# Side-chain swaps in a nanobody against UPF0102 protein A2887_03085

The target was A2887_03085, a UPF0102 family protein from Pseudomonadota. Its site combined a helical face, carrying both charged and hydrophobic side chains, with a neighbouring strand and nearby loops.

Target sequence: MHYNLRYKFGILAEKIAIIFLTIKGYKILEWRYKTHGGEVDIIAQKSHEIIFIEVKARKTKLLIEEVLRPQQIKRIKRAAEIFIAKNPRFHDCLWRFDFIEVGRFFIPKHHKNFIS

The binder was a 125-residue nanobody (VHH), which started as: QVQLQESGGGLVQAGGSLRLSCAASGGTSSIFYMGWFRQAPGKEREFVAASGWYSGITYYADSVRGRFTISRDNAKNTVYLEMNSLKPEDTAVYYCAANSNFSGSYNAAELYDFWGQGTQVTVSS

Co-folded model of the target and the binder:
């Protein structure tokens, strides 16, 4: 029961983030992109940028360091490298890593460039 | 800050081989691409080779494809450039570089944030 509720809230948060990004003019390229040793929640494009986006469904605000551990950052970057390599048409694009939090009021907050 | 230390340059006869090393320290989790550029006297700095830091996927300039190999020792945070079948045209200062920021371009020098001091490679006739 409790596990299923967290899972459903996580999926809902990702769907909210997709709608939010679409309204902001992003084209969604991938959802739940998985590779060997890497994954990222959403891959999107806006203009000449490819954006790798993590979504966190939290009831309270968290520090970014508490949300993304170094191991997860490695996995996100690995997935990004693999995606770019498989899609040569994006080799001249700029890319960035964003974070979207969806809190208890289902209002998304978009943090651009959260991995430096 | 990421710090890069090159080694392995020198003088070699045409047809010979050389191995360059670049040890990375400090903040290496921020690296996305790590690679090699070179600059001959009177020429612009040009791309040689790069590797994805986490994936190991490799990229090469056409002028070195098949002759040079980039590789990485994960335990030592070190990237290598194996240079075979060297030509006088390969004579240059070779620079190790790391890209830690927002770029899909592995071959654009202006998008690399951290640079080594350079190591001279001279290929004699």
């Amino acid at each position: 029961m409790h596990y299923n509720l967290r899972y459903k809230f996580g999926i809902l948060a990702e769907k909210i983030a997709i709608i939010f990004l679409t309204i902001k003019g992003y084209k969604i390229l991938e959802w739940r992109y998985k590779t060997h040793g890497g994954e990222v929640d959403i891959i999107a494009q806006k203009s000449h940028e490819i954006i790798f986006i993590e979504v966190k469904a939290r009831k309270t605000k968290l520090l970014i360091e508490e949300v993304l551990r170094p191991q997860q950052i490695k996995r996100i970057k690995r997935a990004a490298e693999i995606f770019i390599a498989k899609n040569p048409r994006f080799h001249d694009c700029l890319w960035r890593f964003d974070f979207i939090e969806v809190g208890r009021f289902f209002i998304p907050k978009h943090h651009k460039n959260f991995i430096s | 800050q990421v710090q890069l230390q090159e080694s392995g340059g020198g003088l070699v006869q045409a047809g010979g081989s050389l191995r360059l090393s670049c040890a990375a320290s400090g903040g290496t989790s921020s690296i996305f691409y790590m690679g090699w550029f070179r600059q001959a006297p009177g020429k612009e700095r040009e791309f040689v080779a790069a590797s994805g830091w986490y994936s190991g996927i490799t990229y090469y300039a056409d002028s070195v494809r098949g002759r040079f190999t980039i590789s990485r020792d994960n335990a030592k945070n070190t990237v290598y450039l194996e240079m075979n079948s060297l030509k006088p045209e390969d004579t240059a200062v070779y620079y190790c570089a790391a890209n830690s920021n927002f770029s899909g371009s592995y071959n654009a020098a202006e998008l690399y944030d951290f640079w080594g001091q350079g190591t001279q490679v001279t290929v004699s006739s």

All structures here were computed, as was every verdict on whether a swap helped, hurt or preserved binding; nothing was measured. Numbering runs sequentially along each chain and follows no antibody scheme. In each round a script made swaps in the best design so far, which I'll call the template.

In the starting model, the binder's CDR1 loop used Phe32 to bridge the target's helix (Lys77, Ala80, Glu81) and strand (Trp95, Phe97). CDR2 lay along the helix, with Trp53, Tyr54 and Ser55 all hydrogen bonding to target Glu81. CDR3 reached target His91, Trp95 and Asn113.

## Round 1: tyrosine 59 to aspartate

On this prediction, swapping tyrosine 59 to aspartate in CDR2 would make binding weaker. The tyrosine had only grazed target Ala85 and His91, and the variant could not be placed reliably on the target. Such light contacts hardly explained the loss, though a short, charged side chain may have been a poor substitute for a ring at the edge of the interface. The template stayed as it was.

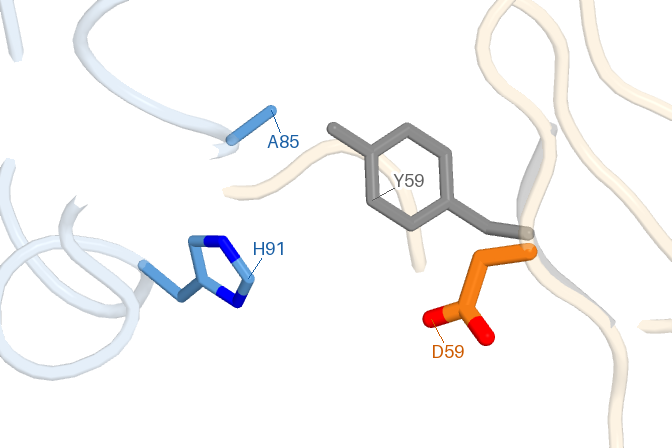
Tyrosine 59 to aspartate, overlaid on the earlier design's pose, with the old side chain in gray, the new one in orange, and target Ala85 and His91 in blue. Dashes in these pictures mark polar contacts in a single prediction; the discussion ignores those that don't recur across predictions.

## Round 2: glycine 52 to leucine, glycine 104 to alanine

Swapping glycine 52 to leucine in CDR2 and glycine 104 to alanine in CDR3 likely disfavored complex formation, and neither was kept. Binder Gly52 had sat just within reach of target Glu81, while Gly104 skimmed target His91, Cys93, Leu94 and Trp95. No dependable pose emerged afterward. Glycine fits tight spaces and unusual backbone angles, so either new side chain could have been responsible.

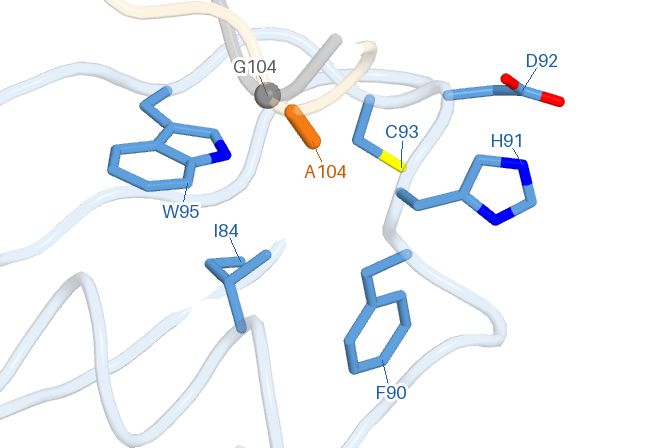
Glycine 104 to alanine, with target Ile84, Phe90, His91, Asp92, Cys93 and Trp95.

## Round 3: phenylalanine 32 to valine, tyrosine 33 to valine

With phenylalanine 32 to valine and tyrosine 33 to valine, predicted affinity for the target decreased sharply. Both CDR1 rings had rested against target Trp95, and Phe32 had also spanned the gap to the helix. The variant had no trustworthy pose and was dropped. Valine is hydrophobic but short, so it probably could not cover the same surface, although the two losses were not separated.

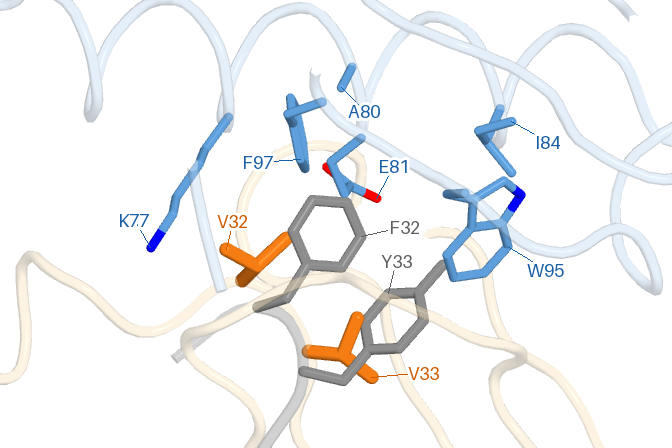
Phenylalanine 32 and tyrosine 33 to valine, with target Lys77, Glu81, Trp95 and Phe97 among the residues drawn.

## Round 4: phenylalanine 102 to methionine, serine 103 to asparagine

The CDR3 variant with phenylalanine 102 to methionine and serine 103 to asparagine was compared with the template, and its modelled binding was judged better. Previously, binder Phe102 had leaned on target Asn113, and Ser103 had made a backbone hydrogen bond to target Trp95. Now Met102 lay against Trp95 and bonded to it backbone to backbone, while Asn103 settled on target Leu94.

A flexible methionine may have let the loop sit closer along the strand, but the credit belonged to the pair. Both swaps entered the template.

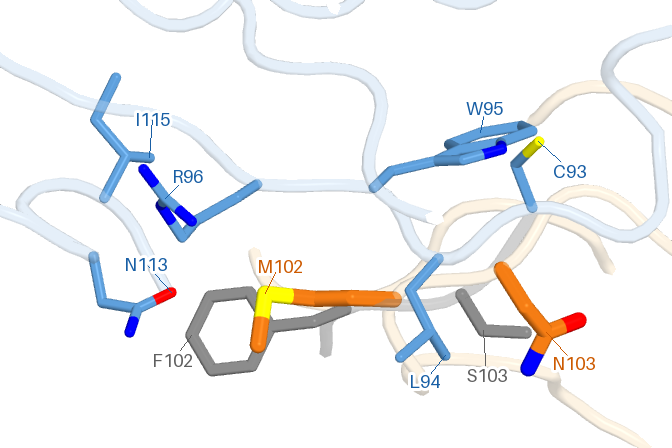
Phenylalanine 102 to methionine and serine 103 to asparagine, near target Leu94, Trp95, Asn113 and Ile115.

## Round 5: asparagine 103 to arginine

Seemingly, swapping asparagine 103 to arginine left predicted affinity about the same as the template's. Both side chains rested on target Leu94, which suggested that this contact gained little from extra length or a positive charge. The binder kept Asn103.

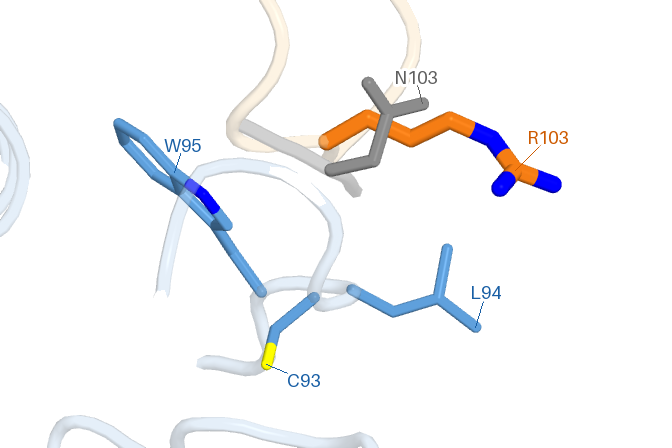
Asparagine 103 to arginine, beside target Cys93, Leu94 and Trp95.

## Round 6: phenylalanine 32 to alanine, asparagine 103 to tyrosine

The computed verdict on phenylalanine 32 to alanine with asparagine 103 to tyrosine was affinity-reducing. In this template, binder Phe32 pressed against target Glu81 and Trp95, whereas alanine only brushed Glu81. Tyr103 preserved the contact with target Leu94. The missing CDR1 ring was therefore the likelier cause, though it was not tested alone, and both swaps were discarded.

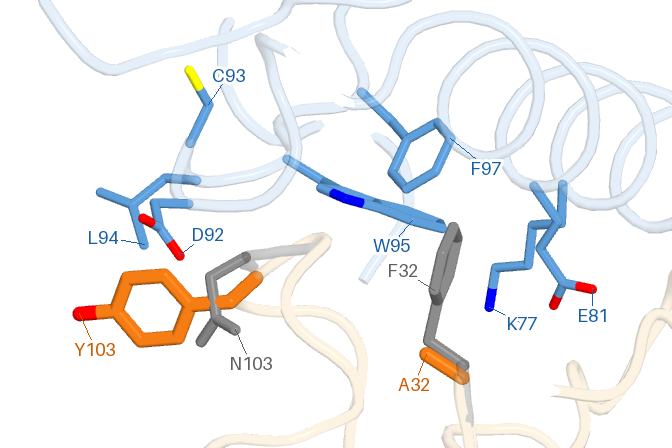
Asparagine 103 to tyrosine and phenylalanine 32 to alanine, near target Glu81, Leu94, Trp95 and Phe97.

## Round 7: glycine 52 to serine, tyrosine 106 to alanine

By this prediction, glycine 52 to serine together with tyrosine 106 to alanine would weaken binding. Binder Ser52 made fuller contact with target Glu81 than glycine had, but Ala106 in CDR3 gave up the ring's contact with target His91. Binder Tyr54 also stopped packing against target Arg78. Those losses may have outweighed anything serine added, and the template was unchanged.

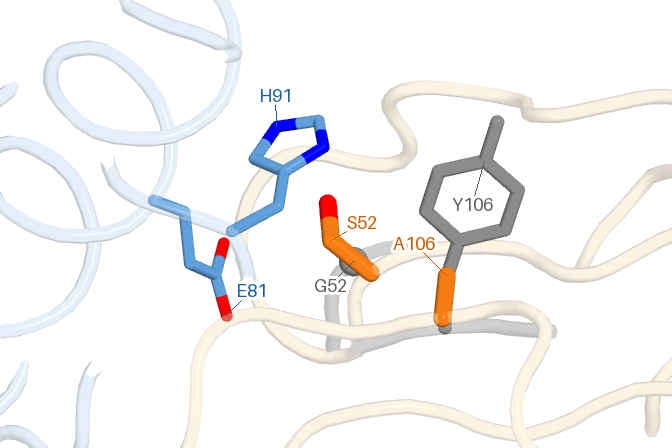
Glycine 52 to serine and tyrosine 106 to alanine, with target Glu81 and His91.

## Round 8: asparagine 107 to serine, aspartate 113 to asparagine

Swapping asparagine 107 to serine and aspartate 113 to asparagine likely favored complex formation, and this variant became the template. Neither CDR3 position held a lasting contact with the target before or after, so contacts did not explain the gain. A shift in the loop's preferred shape or the removal of a negative charge might have contributed.

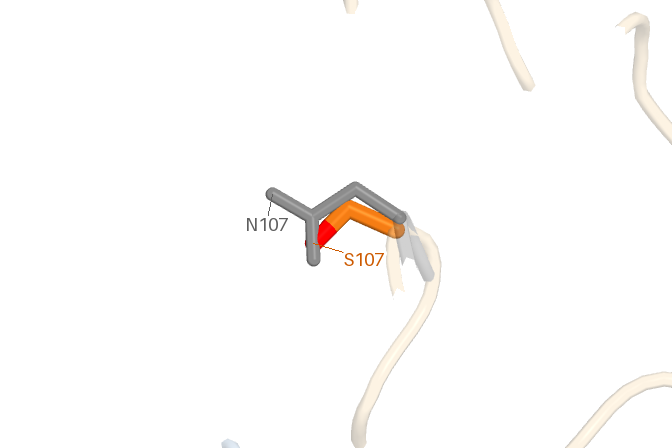
Asparagine 107 to serine, with no target residue close enough to draw.

## Round 9: leucine 111 to lysine

The leucine 111 to lysine variant's computed affinity increased, and the swap was carried forward. Neither side chain at this CDR3 position touched the target consistently, but binder Met102 picked up a contact with target Ile115. Any benefit was probably indirect: lysine suits solvent better than leucine does and may have changed how the loop settled.

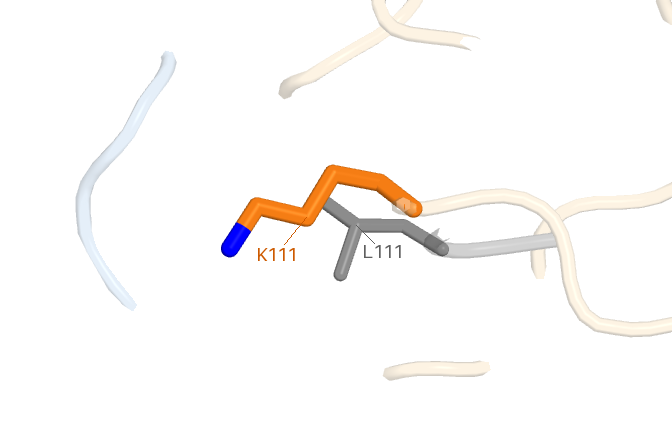
Leucine 111 to lysine, with no target residue near enough to appear.

## Round 10: tyrosine 54 to histidine

Set against the template, the tyrosine 54 to histidine variant was judged roughly equivalent in predicted binding. The smaller CDR2 ring no longer reached target Lys74, but it still lay against Lys77, Arg78 and Glu81 and kept the backbone hydrogen bonds to the latter two. Those shared contacts seemed to matter more than tyrosine's extra reach. The template retained Tyr54.

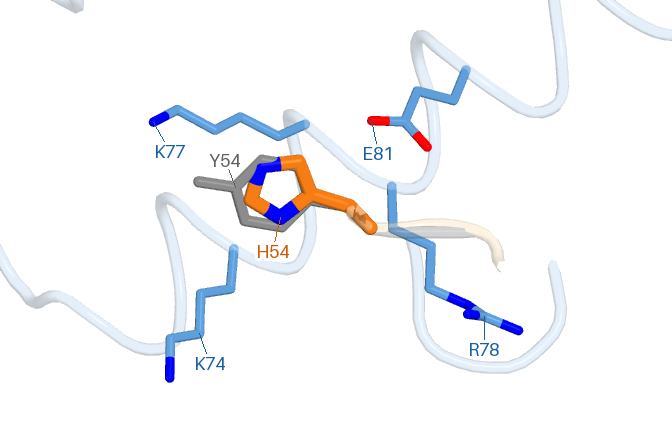
Tyrosine 54 to histidine, with target Lys74, Lys77, Arg78 and Glu81.

## Round 11: isoleucine 57 to valine, asparagine 103 to arginine

With isoleucine 57 to valine and asparagine 103 to arginine, modelled affinity appeared lower than the template's. In CDR2, the shorter Val57 kept target Ala85 but lost Ile82. Arg103 only skimmed target Leu94 and Trp95, and its neighbour Met102 lost both its packing and its backbone bond with Trp95. Binder Ser55 also lost its backbone bond to target Arg78.

New contacts from binder Ser55 to target Ile82, and from binder Tyr59 to target Ala85 and His91, evidently did not compensate. Arginine had been neutral in round 5, which cast suspicion on valine, but the template had changed since then. Neither swap was kept.

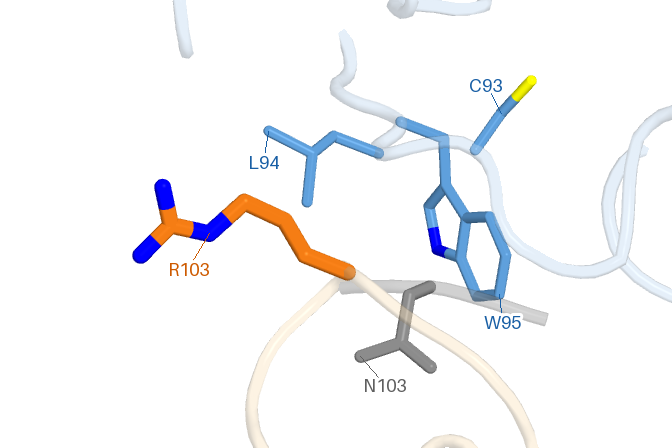
Asparagine 103 to arginine, alongside target Cys93, Leu94 and Trp95.

## Round 12: tyrosine 59 to methionine, methionine 102 to phenylalanine

The prediction marked tyrosine 59 to methionine plus methionine 102 to phenylalanine as strongly affinity-reducing, so the template stood. Binder Met59 traded a faint contact with target Ala85 for a firmer one with His91. Phe102 still touched target Trp95 and Phe97, but it reached target Phe52 and Ala80 in place of Ile115 and Ser116, and it lacked methionine's backbone bond to Trp95.

Backbone bonds also vanished from binder Tyr54 and Ser55 to target Arg78, and from binder Gly104 to target His91. Fitting the rigid ring may have displaced both loops, though Met59 could have shared the blame.

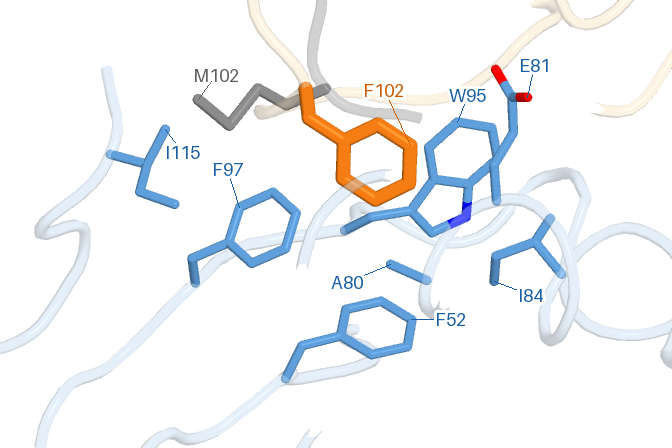
Methionine 102 to phenylalanine, near target Phe52, Ala80, Trp95, Phe97 and Ile115.

## Round 13: glycine 56 to isoleucine

According to the model, glycine 56 to isoleucine would make binding much weaker. This CDR2 glycine had no persistent target contact, whereas isoleucine touched target Glu81 and Ile82 and made a backbone hydrogen bond to Glu81. However, binder Ser55 lost its backbone bond to target Arg78. A branched side chain may have strained the turn, costing more than the added contacts returned. Glycine stayed.

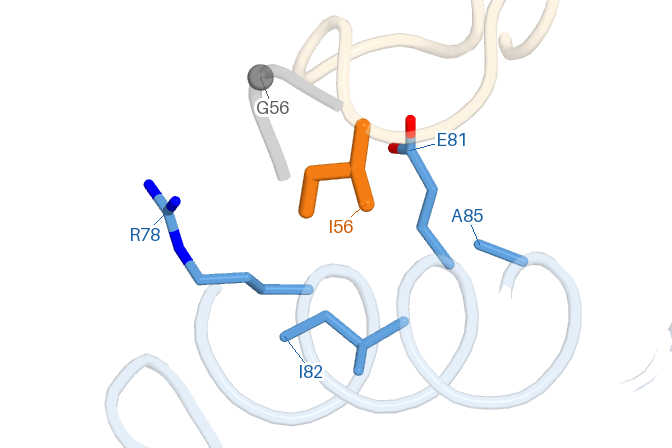
Glycine 56 to isoleucine, with target Arg78, Glu81, Ile82 and Ala85.

## Round 14: serine 55 to aspartate

Swapping serine 55 to aspartate likely disfavored complex formation by a wide margin, and it was rejected. Binder Ser55 had nestled against target Glu81 and hydrogen bonded to it, with further backbone bonds to Arg78 and Glu81. The variant yielded no reliable pose. Aspartate probably put one negative charge beside another while removing a hydroxyl able to donate a hydrogen bond.

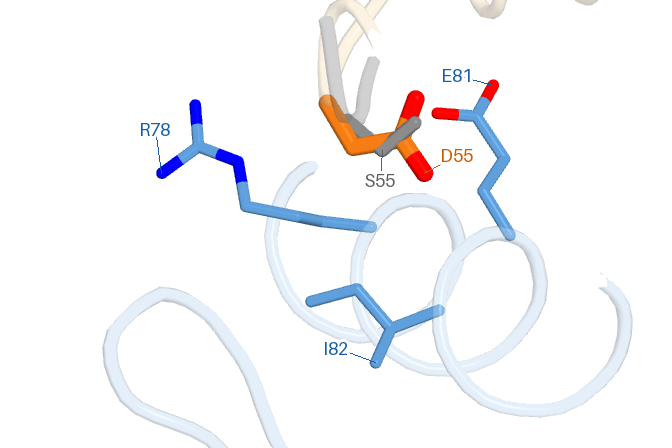
Serine 55 to aspartate, with target Arg78, Glu81 and Ile82.

## Round 15: phenylalanine 32 to leucine

The phenylalanine 32 to leucine variant's expected affinity decreased. The ring had contacted target Lys77, Trp95 and Phe97, but leucine held only Trp95, and binder Met102 lost target Ile115. This swap isolated position 32 and agreed with the valine and alanine rounds: smaller aliphatic side chains apparently could not bridge helix and strand. Phe32 remained in the template.

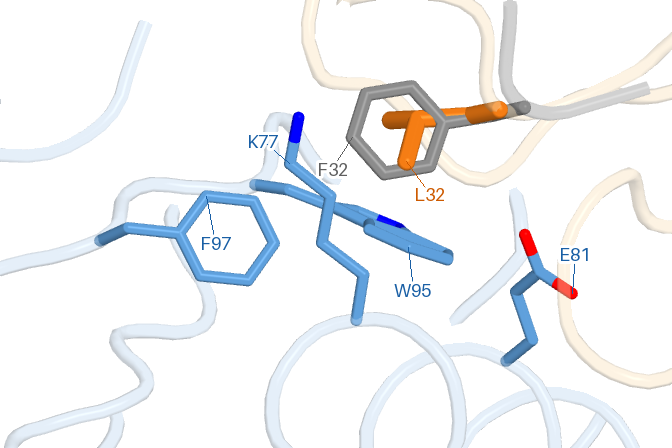
Phenylalanine 32 to leucine, with target Lys77, Glu81, Trp95 and Phe97.

## Round 16: serine 55 to glutamate, glycine 104 to isoleucine

Weighed against the template, the variant with serine 55 to glutamate and glycine 104 to isoleucine was predicted to bind worse. Binder Glu55 hydrogen bonded to target His36 and touched Glu81 and Ile82, but of serine's bonds it kept only the backbone one to Glu81. Ile104 contacted target Ile84, Phe90, His91, Cys93 and Trp95, and its backbone bond moved from His91 to Cys93.

Elsewhere, binder Phe32 exchanged target Phe97 for Ile84. Backbone bonds to target Glu81 formed at binder Gly56 and Ile57 and broke at Trp53, while Tyr54 lost its bond to target Arg78. CDR2 seemed to have slipped along the helix, perhaps because of the new acid, although either swap could have contributed. Both were dropped.

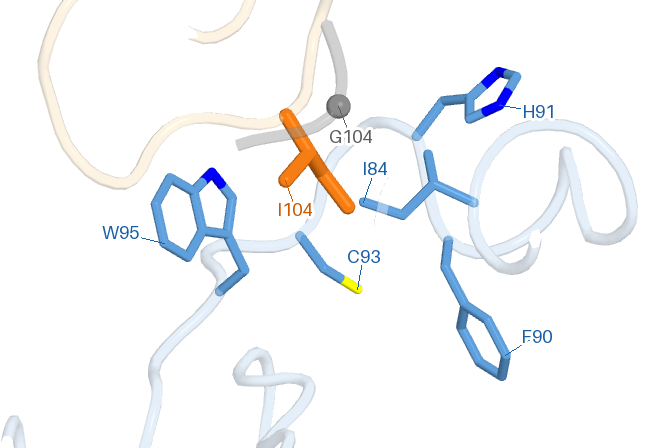
Glycine 104 to isoleucine, with target Ile84, Phe90, His91, Cys93 and Trp95.

## The best design and what this target wants

The best design was the template from round 9: QVQLQESGGGLVQAGGSLRLSCAASGGTSSIFYMGWFRQAPGKEREFVAASGWYSGITYYADSVRGRFTISRDNAKNTVYLEMNSLKPEDTAVYYCAANSNMNGSYSAAEKYNFWGQGTQVTVSS

It carried phenylalanine 102 to methionine, serine 103 to asparagine, asparagine 107 to serine, leucine 111 to lysine and aspartate 113 to asparagine, all in CDR3. Its predicted binding was far better than the starting design's, and its interface was modelled with confidence.

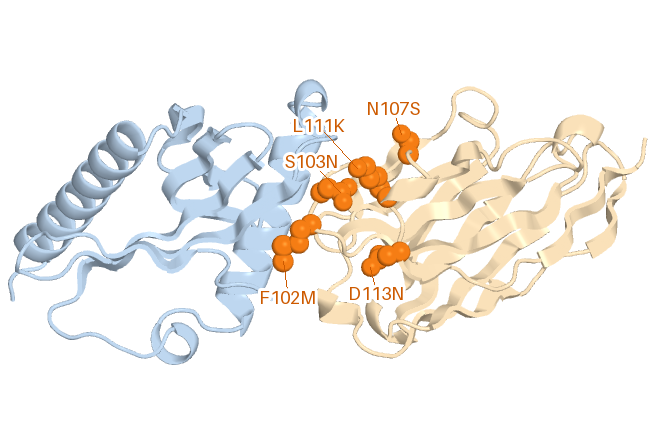
The final complex, with the target in pale blue, the binder in pale orange, and side chains that differ from the start as orange spheres.

On the target's helix, the predictions favored a CDR2 that kept its hydrogen bonds to Arg78 and Glu81. In the binder, that meant a ring at 54 (tyrosine or histidine), a small, neutral serine at 55 and glycine at 56, with Ile57 covering target Ile82 and Ala85. Between helix and strand, they favored the binder's aromatic Phe32, with Tyr33 beside it on target Trp95.

Along the strand, the preferred binder had a flexible, hydrophobic Met102 bonded to the backbone of target Trp95, while Gly104 and Ser105 paired with the backbone of target His91. Binder position 103 accepted asparagine or, in one template, arginine against target Leu94. Polar swaps in the part of CDR3 away from the interface were favored too.

The predictions argued against an acid at binder position 55, bulk at 56 and a smaller side chain at 32. Less certainly, since these came in pairs, they discouraged enlarging Gly52 or Gly104 and trimming Tyr33, Ile57 or Tyr106. Both variants that replaced Tyr59 also fared worse. Above all, they favored preserving the backbone hydrogen bonds to target Arg78, His91 and Trp95 over adding contacts at their expense.